# Reading a nanobody interface on an SGNH hydrolase

The surface covered by this nanobody was mostly helical, mixing charged side chains with small hydrocarbon ones. It belonged to an SGNH hydrolase-type esterase domain-containing protein from an Acidobacteriota bacterium. All the structures were modeled, so take every effect on binding as a prediction rather than a measurement.

Here was the target: MSARPRLAAAPSLGPGSRWPDHLARRLPPGFAVMNVAIAGNRVLNEGNFNAGINALARFDRDVLAQPGVTHVIVMEGINDIGAANAAVDELIAAHRQMVERAHARGLKIYGATLTPYEGAAYFSAEGEAKRKALNQWIRTSGVYDAVIDFEAVVRDPAAPTKIKAEFDSGDHLHPNDAGYKAMGESIDLSLFKPAGS

And here was the starting nanobody: QVKLQQSGGGLVQPGGSLRLSCAASESFLSNSLYGWYRQAPGNQRELVATITSRGNTNYADSVKGRFTISRDNAKNTVYLQMNNLEPGDTAVYYCNLEDFSGTEPPRNYWGQGTQVTVSS

Predicted structure:
Amino acid sequence: MSARPRLAAAPSLGPGSRWPDHLARRLPPGFAVMNVAIAGNRVLNEGNFNAGINALARFDRDVLAQPGVTHVIVMEGINDIGAANAAVDELIAAHRQMVERAHARGLKIYGATLTPYEGAAYFSAEGEAKRKALNQWIRTSGVYDAVIDFEAVVRDPAAPTKIKAEFDSGDHLHPNDAGYKAMGESIDLSLFKPAGS
Amino acid sequence: QVKLQQSGGGLVQPGGSLRLSCAASESFLSNSLYGWYRQAPGNQRELVATITSRGNTNYADSVKGRFTISRDNAKNTVYLQMNNLEPGDTAVYYCNLEDFSGTEPPRNYWGQGTQVTVSS
């Protein structure tokens, strides 16, 4: 029996993020989905790692070394921005390195945009500017094999720095069940076609 | 219009060293990423090293321990020190500056390229 294709999902908000479950139910029965934490929901460690080298080593171990992985979805950076006030160029360097390492292993890697977080405890205008800059880079840099635009799915069009009220769990950072369902259902399934088809 | 002027490079014997320089016409102290890329004939351009505005560095596995990227903010210049060179390092080397300030698409600036040849 050949190894089954596997998706490693690296959600920014940790194992409680439910969008990988909603995607998983849409995938063919032979597909396995793994919800994998990276460095406690951060790409960069607080204040003590050179360009996220140690966090990137954990990316290799916890995501890329998983047996049978063929596809990776990354949604990372909001905790680095909000909790650690990370510089956006360091986040971008980490994202580029994750892509380089995934490609070195023959994997597809997709970047998800960071959802809005105005009203969250660690929100700031400076952090929002960083989220916008990172999202713009994710959308337009061409570095990822495809972009999964979760921000567009859940943002309030009248107040685009906020999650839609119907999708907000109440803390203005975590989507509720309806929001996670909308995110998981938004993903283009053609991204998971077998290689060479 | 930002210009990146490269210098350095040339022919070197295996085990030798070279230092590449890339001078930017403007200052980029935040929200920017310098990188060195290389392209050998018949291959795709590949990332060699990056350095952030805060000085944090990343390297391709093939050059770790041999190459060092650095920047001199006073001179708007990024360097690639290449030690213990091997024939497999033969390529045209390009510096890159990626500017991602604000909400506009990132702007990429490329140097003109510098040939590095390591004799076999």

Numbering runs sequentially along each chain, not by an antibody scheme. Each mutant was made from the template, the best design so far, and its substitutions were carried forward only if it ranked higher.

## 1. N58F+G102L

Let's begin with the binder's Asn58, in CDR2, which only grazed the target around Leu56 and Gln97, and Gly102, in CDR3, which had no stable partner. N58F+G102L was predicted to favor binding strongly, and became the template. Phe58 lay against the target's Gln97 and Glu100, and Leu102 against Ala129 and Lys130. The larger side chains probably covered unused surface, though their contributions were not separated.

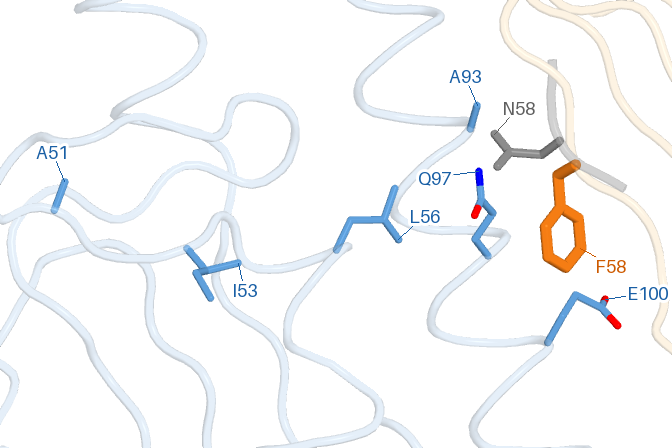
N58F near the target's Leu56, Ala93, Gln97 and Glu100, with the old side chain gray, the new one orange and target residues blue. In every panel, a dashed line is a polar contact in that particular model; only those that persist from model to model count as bonds in the text.

## 2. N31T+F100G

The binder's Asn31, in CDR1, brushed target residues Ala87 to Asp89, while its Phe100, in CDR3, sat against Val88, Asp89, Ile92 and Trp137. N31T+F100G presumably made the binder far inferior to the template. The pose moved, Thr31 merely skimmed Asp89, and Gly100 hardly reached Val88. Removing the ring from that largely hydrophobic patch was the likelier cause.

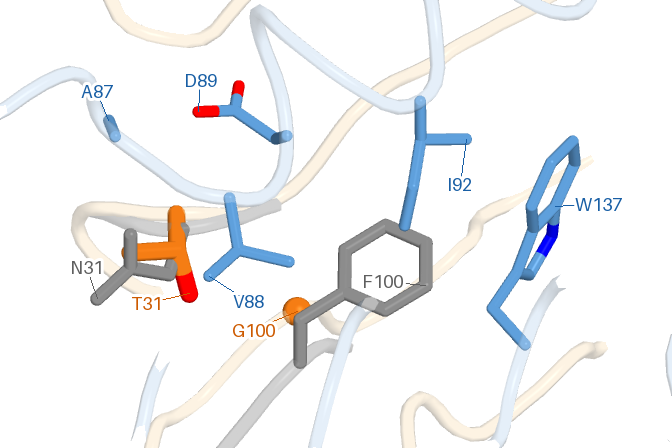
N31T+F100G beside the target's Val88, Asp89, Ile92 and Trp137.

## 3. S53D+F100D

Phe100 was changed again, now with Ser53 of CDR2, which hydrogen-bonded to the target's Asp89, partly through backbone. The binder with S53D+F100D was expected to bind much less avidly. No reliable complex emerged. Both substitutions would bring negative charge toward Asp89, so repulsion plausibly compounded the loss of the ring.

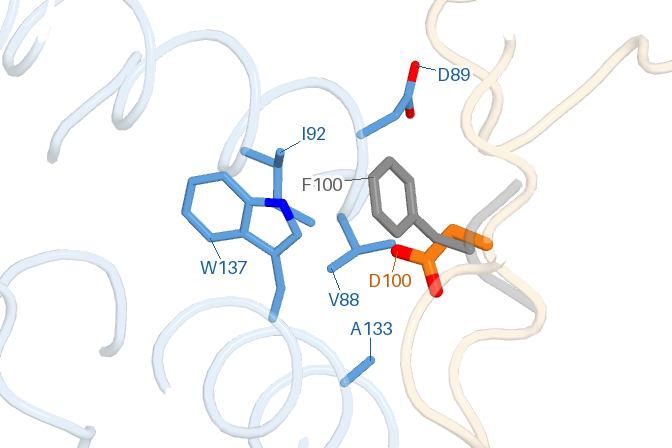
F100D overlaid on the template's pose, near the target's Val88, Asp89 and Ile92.

## 4. L102F

Next came the binder's Leu102 alone, resting on the target's Ala129 and Lys130. With L102F, modeled binding was compromised. The ring found no lasting contact, although the binder's Asn56 reached the target's Phe49, and its Pro106 reached Trp137. Shape apparently mattered here as well as hydrophobicity.

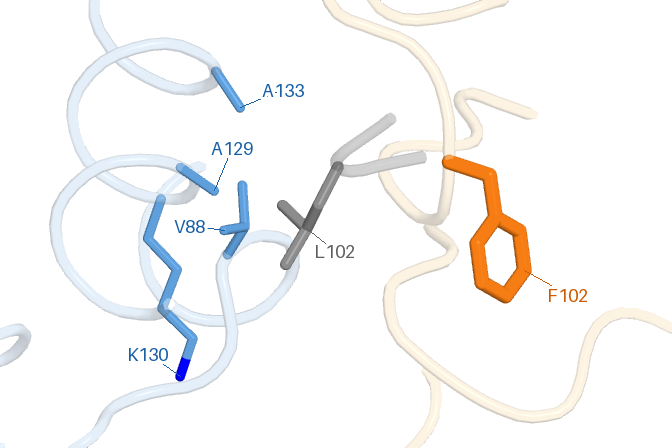
L102F with the target's Ala129, Lys130 and Ala133.

## 5. L102K

The same leucine, on the same target pair, then became lysine. L102K was computed to disfavor binding. Lys102 held on to nothing, perhaps because a charged tip would prefer water to the neighborhood of the target's Lys130.

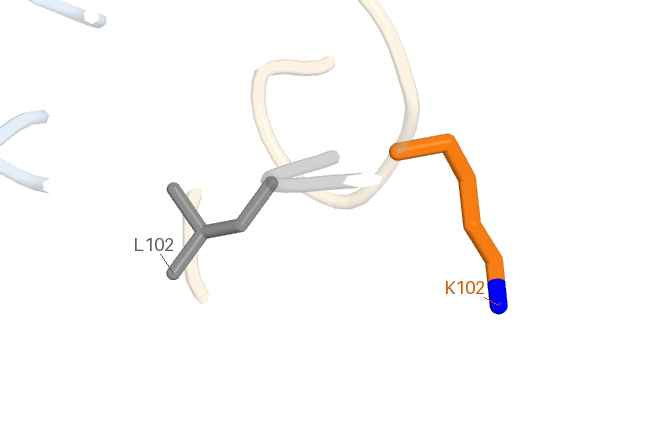
L102K with the template overlaid on the new pose and no target residue close enough to draw.

## 6. N31D+F58N

This mutant changed Asn31, lightly touching the target's Ala87 to Asp89, and reverted Phe58, which covered Gln97 and Glu100. N31D+F58N made the binder far inferior in the prediction, and it could not be placed with confidence. Losing the ring, adding an acid near Asp89, or both could have been responsible.

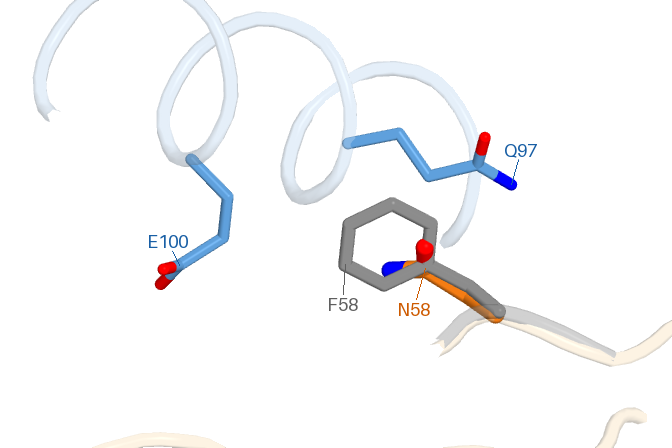
F58N overlaid on the template's pose, beside the target's Gln97 and Glu100.

## 7. T52L+L102T

Thr52, in CDR2, nestled against the target's Asp89 and Glu90 and hydrogen-bonded to the latter; Leu102 met Ala129 and Lys130. The binder with T52L+L102T was expected to bind less avidly. In a shifted pose, Leu52 touched the target's Ala93, Thr102 was disengaged, and several contacts elsewhere lapsed. Leucine lacks the hydroxyl that suited the acids, and threonine may have been too short at 102.

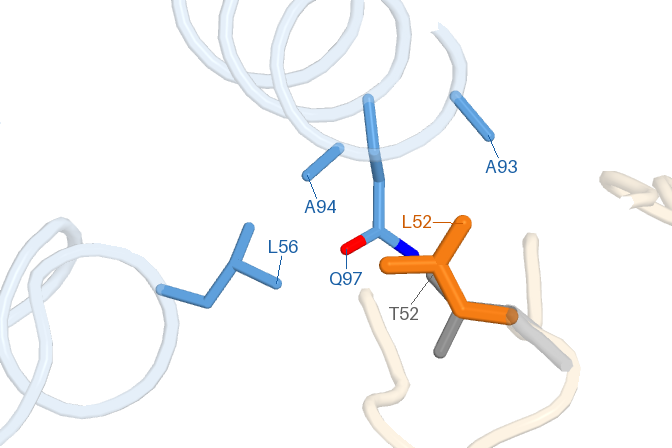
T52L near the target's Leu56, Ala93 and Gln97, with the template overlaid on the new pose.

## 8. N56I+F58Y

Staying in CDR2, Asn56 hydrogen-bonded to the target's Glu90, and Phe58 lay on Gln97 and Glu100. N56I+F58Y left predicted binding essentially untouched, so the template stayed. Ile56 leaned on Glu90, and Tyr58 on Leu56, Ala93 and Gln97. Glu90 lost its hydrogen bonds from binder positions 52 and 56 but gained a salt bridge from Arg54, so the changes may have balanced.

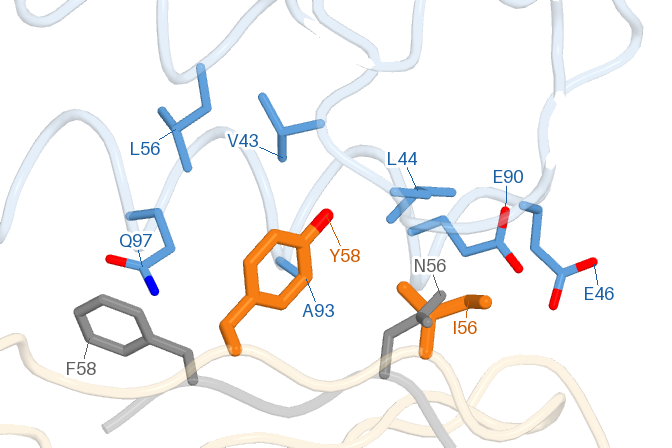
N56I+F58Y among the target's Leu56, Glu90, Ala93 and Gln97.

## 9. R54G+L102G

Arg54, in CDR2, lay along the target's Glu90, and Leu102 along Ala129 and Lys130. R54G+L102G was predicted to disfavor binding. The binder moved, with Gly54 only just reaching Asp89 and Glu90, and Gly102 left without a partner. Either missing side chain could explain the decline.

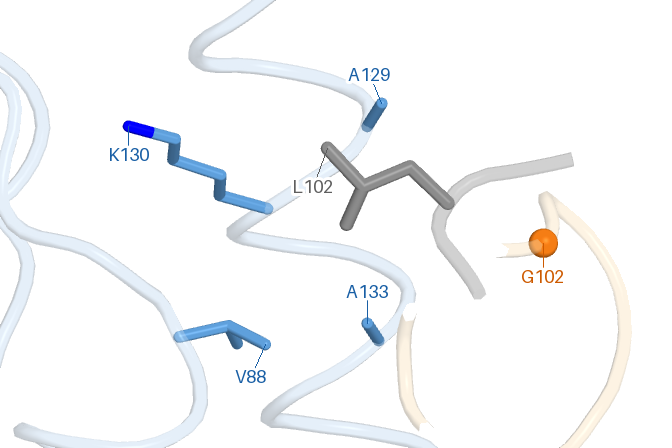
L102G beside the target's Ala129, Lys130 and Ala133.

## 10. F100L+L102F

Here two CDR3 residues traded places: Phe100, on the target's Val88, Asp89, Ile92 and Trp137, and Leu102, on Ala129 and Lys130. F100L+L102F presumably left the binder far inferior. Phe102 did reach leucine's partners this time, but Leu100 lost Val88 and Trp137. Since L102F alone cost less, position 100 seemed to need the broader ring.

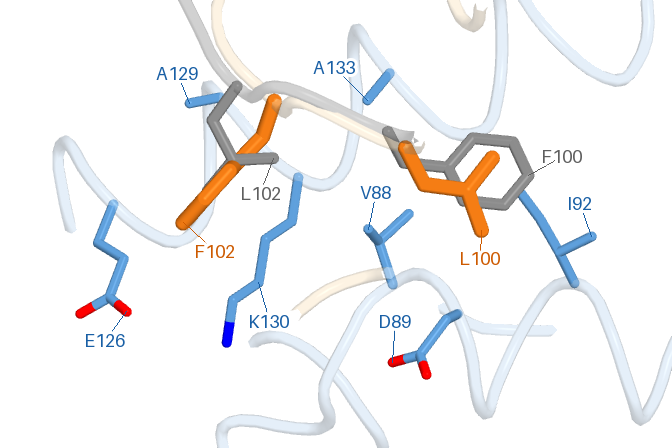
F100L+L102F with the target's Val88, Asp89, Ile92, Ala129 and Lys130.

## 11. T52Y+E98H

Now consider Glu98, in CDR3, which formed a salt bridge with the target's Arg96 and a hydrogen bond with Trp137. It changed along with Thr52, the neighbor of Asp89 and Glu90. The binder with T52Y+E98H was expected to bind far less avidly, and its placement was uncertain. Histidine could not supply the negative charge, and tyrosine may have crowded the CDR2 site.

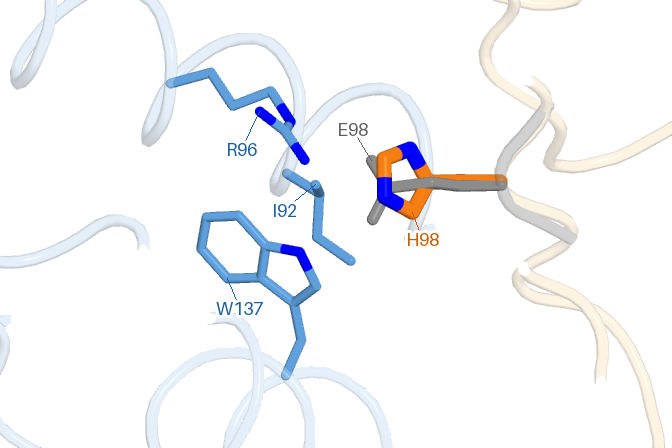
E98H overlaid on the template's pose, near the target's Arg96 and Trp137.

## 12. E98Y+L102I

Glu98, paired with the target's Arg96 and Trp137, was next replaced together with Leu102, from the Ala129 and Lys130 patch. With E98Y+L102I, binding was predicted to be severely compromised. There was no dependable pose. The missing salt bridge was again a suspect, though isoleucine's different branching could have contributed.

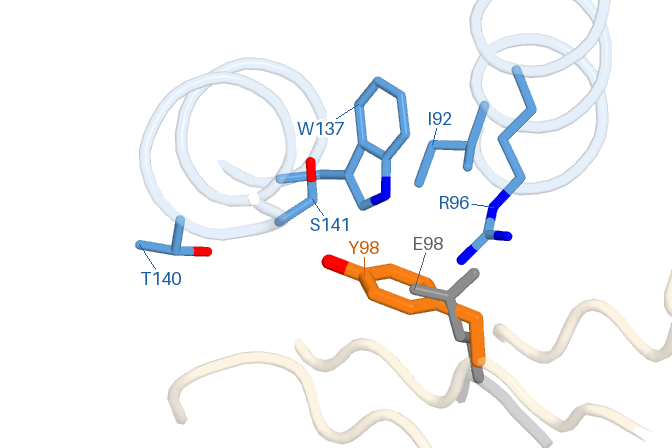
E98Y with the target's Ile92, Arg96 and Trp137.

## 13. E104Q

Glu104, in CDR3, made no persistent contact with the target. E104Q had a neutral influence on computed binding and was not kept. Gln104 was equally unengaged, suggesting that this charge alone mattered little.

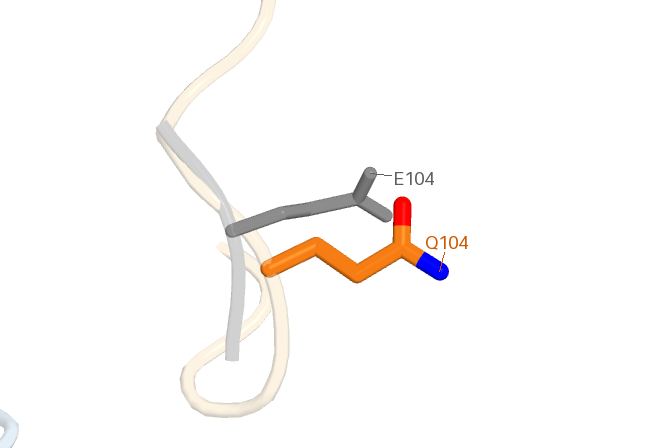
E104Q, with no target residue near enough to show.

## 14. T52N

Then Thr52, with its hold on the target's Asp89 and Glu90, was changed by itself. T52N made the binder far inferior in the model, with no trustworthy pose. Asparagine can also donate hydrogen bonds, so polarity apparently was not enough; threonine's compact, branched shape may have mattered.

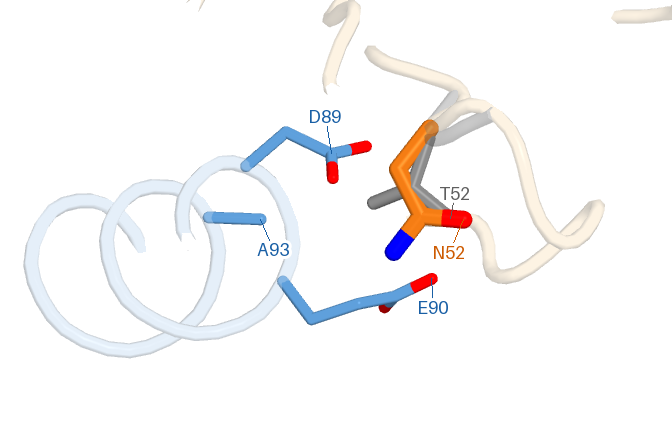
T52N overlaid on the template's pose, beside the target's Asp89, Glu90 and Ala93.

## 15. N31R

Asn31, at the fringe of the target's Ala87 to Asp89, also got a mutant of its own. The binder with N31R was expected to bind less avidly. Despite the nearby acid, Arg31 found no stable partner. Contacts were reshuffled around the binder's Phe58 and CDR3, but offered no clear explanation.

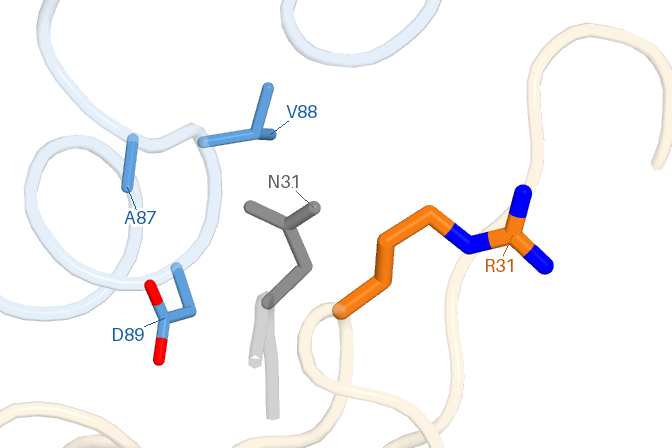
N31R near the target's Ala87, Val88 and Asp89.

## 16. D99S+E104Q

Neither Asp99 nor Glu104, both in CDR3, had a regular partner on the target. With D99S+E104Q, predicted binding was improved, and this became the template. Ser99 stayed free, but in a shifted pose Gln104 made a backbone hydrogen bond to the target's Gln136. The binder's Leu33 gained Ile92, while its Phe58, Phe100 and Leu102 lost Glu100, Trp137 and Lys130, respectively. Because E104Q alone was neutral, D99S or the combination probably mattered, perhaps by letting a less acidic loop settle differently.

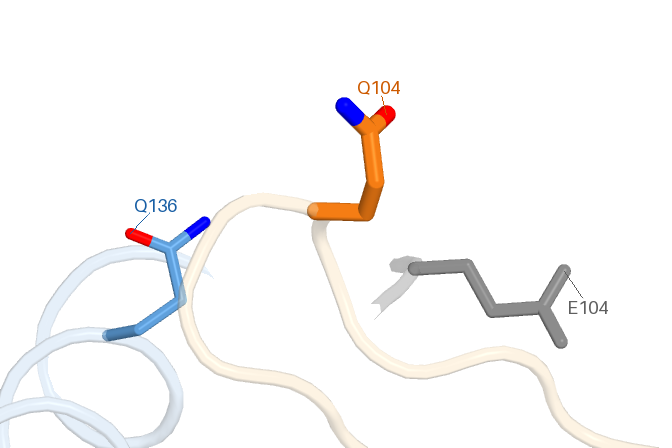
E104Q beside the target's Gln136, with the previous template overlaid on the new pose.

## 17. N56K

In this template, the binder's Asn56 touched the target's Phe49 and hydrogen-bonded to Glu90. N56K was predicted to favor binding and was kept. Lys56 stretched along the target's Leu44 and Glu90, and the framework's Asp61 gained a salt bridge with the target's Arg101. A long, positive side chain plausibly suited this mixed hydrophobic and acidic spot, though Lys56 showed no salt bridge itself.

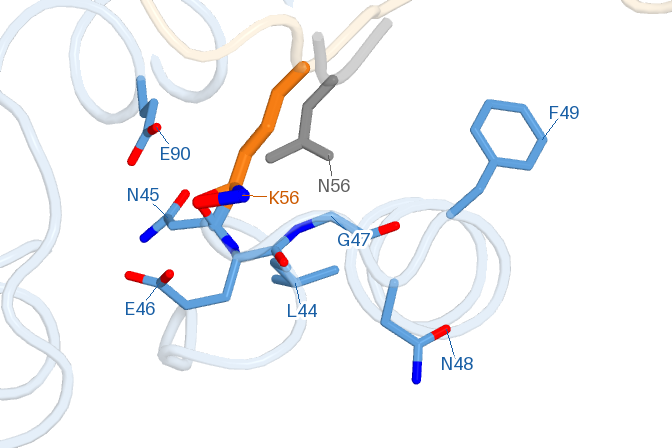
N56K among the target's Leu44, Phe49 and Glu90.

## What this target wants

The best design carried N56K+N58F+D99S+G102L+E104Q. It had a confidently modeled interface and was predicted to bind far better than the start.

Here was its sequence: QVKLQQSGGGLVQPGGSLRLSCAASESFLSNSLYGWYRQAPGNQRELVATITSRGKTFYADSVKGRFTISRDNAKNTVYLQMNNLEPGDTAVYYCNLESFSLTQPPRNYWGQGTQVTVSS

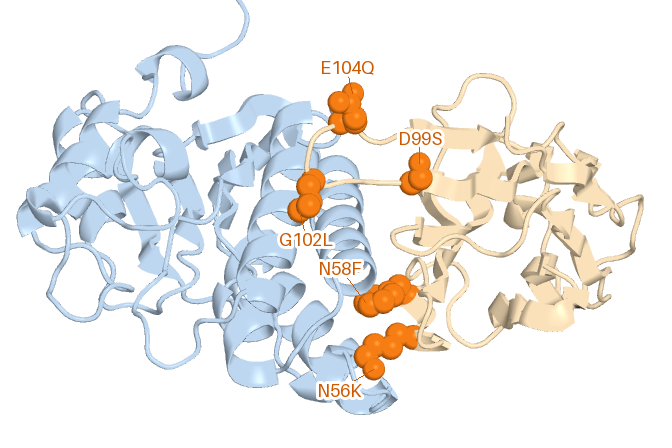
The final complex, with the target pale blue, the binder pale orange and the substituted side chains as orange spheres.

In CDR2, the predictions favored threonine at 52 and serine at 53 against the target's Asp89 and Glu90, flanked by positive Arg54 and Lys56. An aromatic ring at 58 covered the target's Leu56, Ala93 and Gln97.

In CDR3, they favored glutamate at 98 for the target's Arg96 and Trp137, phenylalanine at 100 for Val88 and Ile92, and leucine at 102 for the surface around Ala129. Uncharged residues at 99 and 104 helped as a pair. Several of these preferences, including those at 53, 54 and 98, rested only on double mutants.

The predictions argued against adding acids near the target's Asp89, enlarging the binder's Thr52, shrinking its Phe100, removing its Glu98 charge, replacing its Leu102 or putting arginine at 31.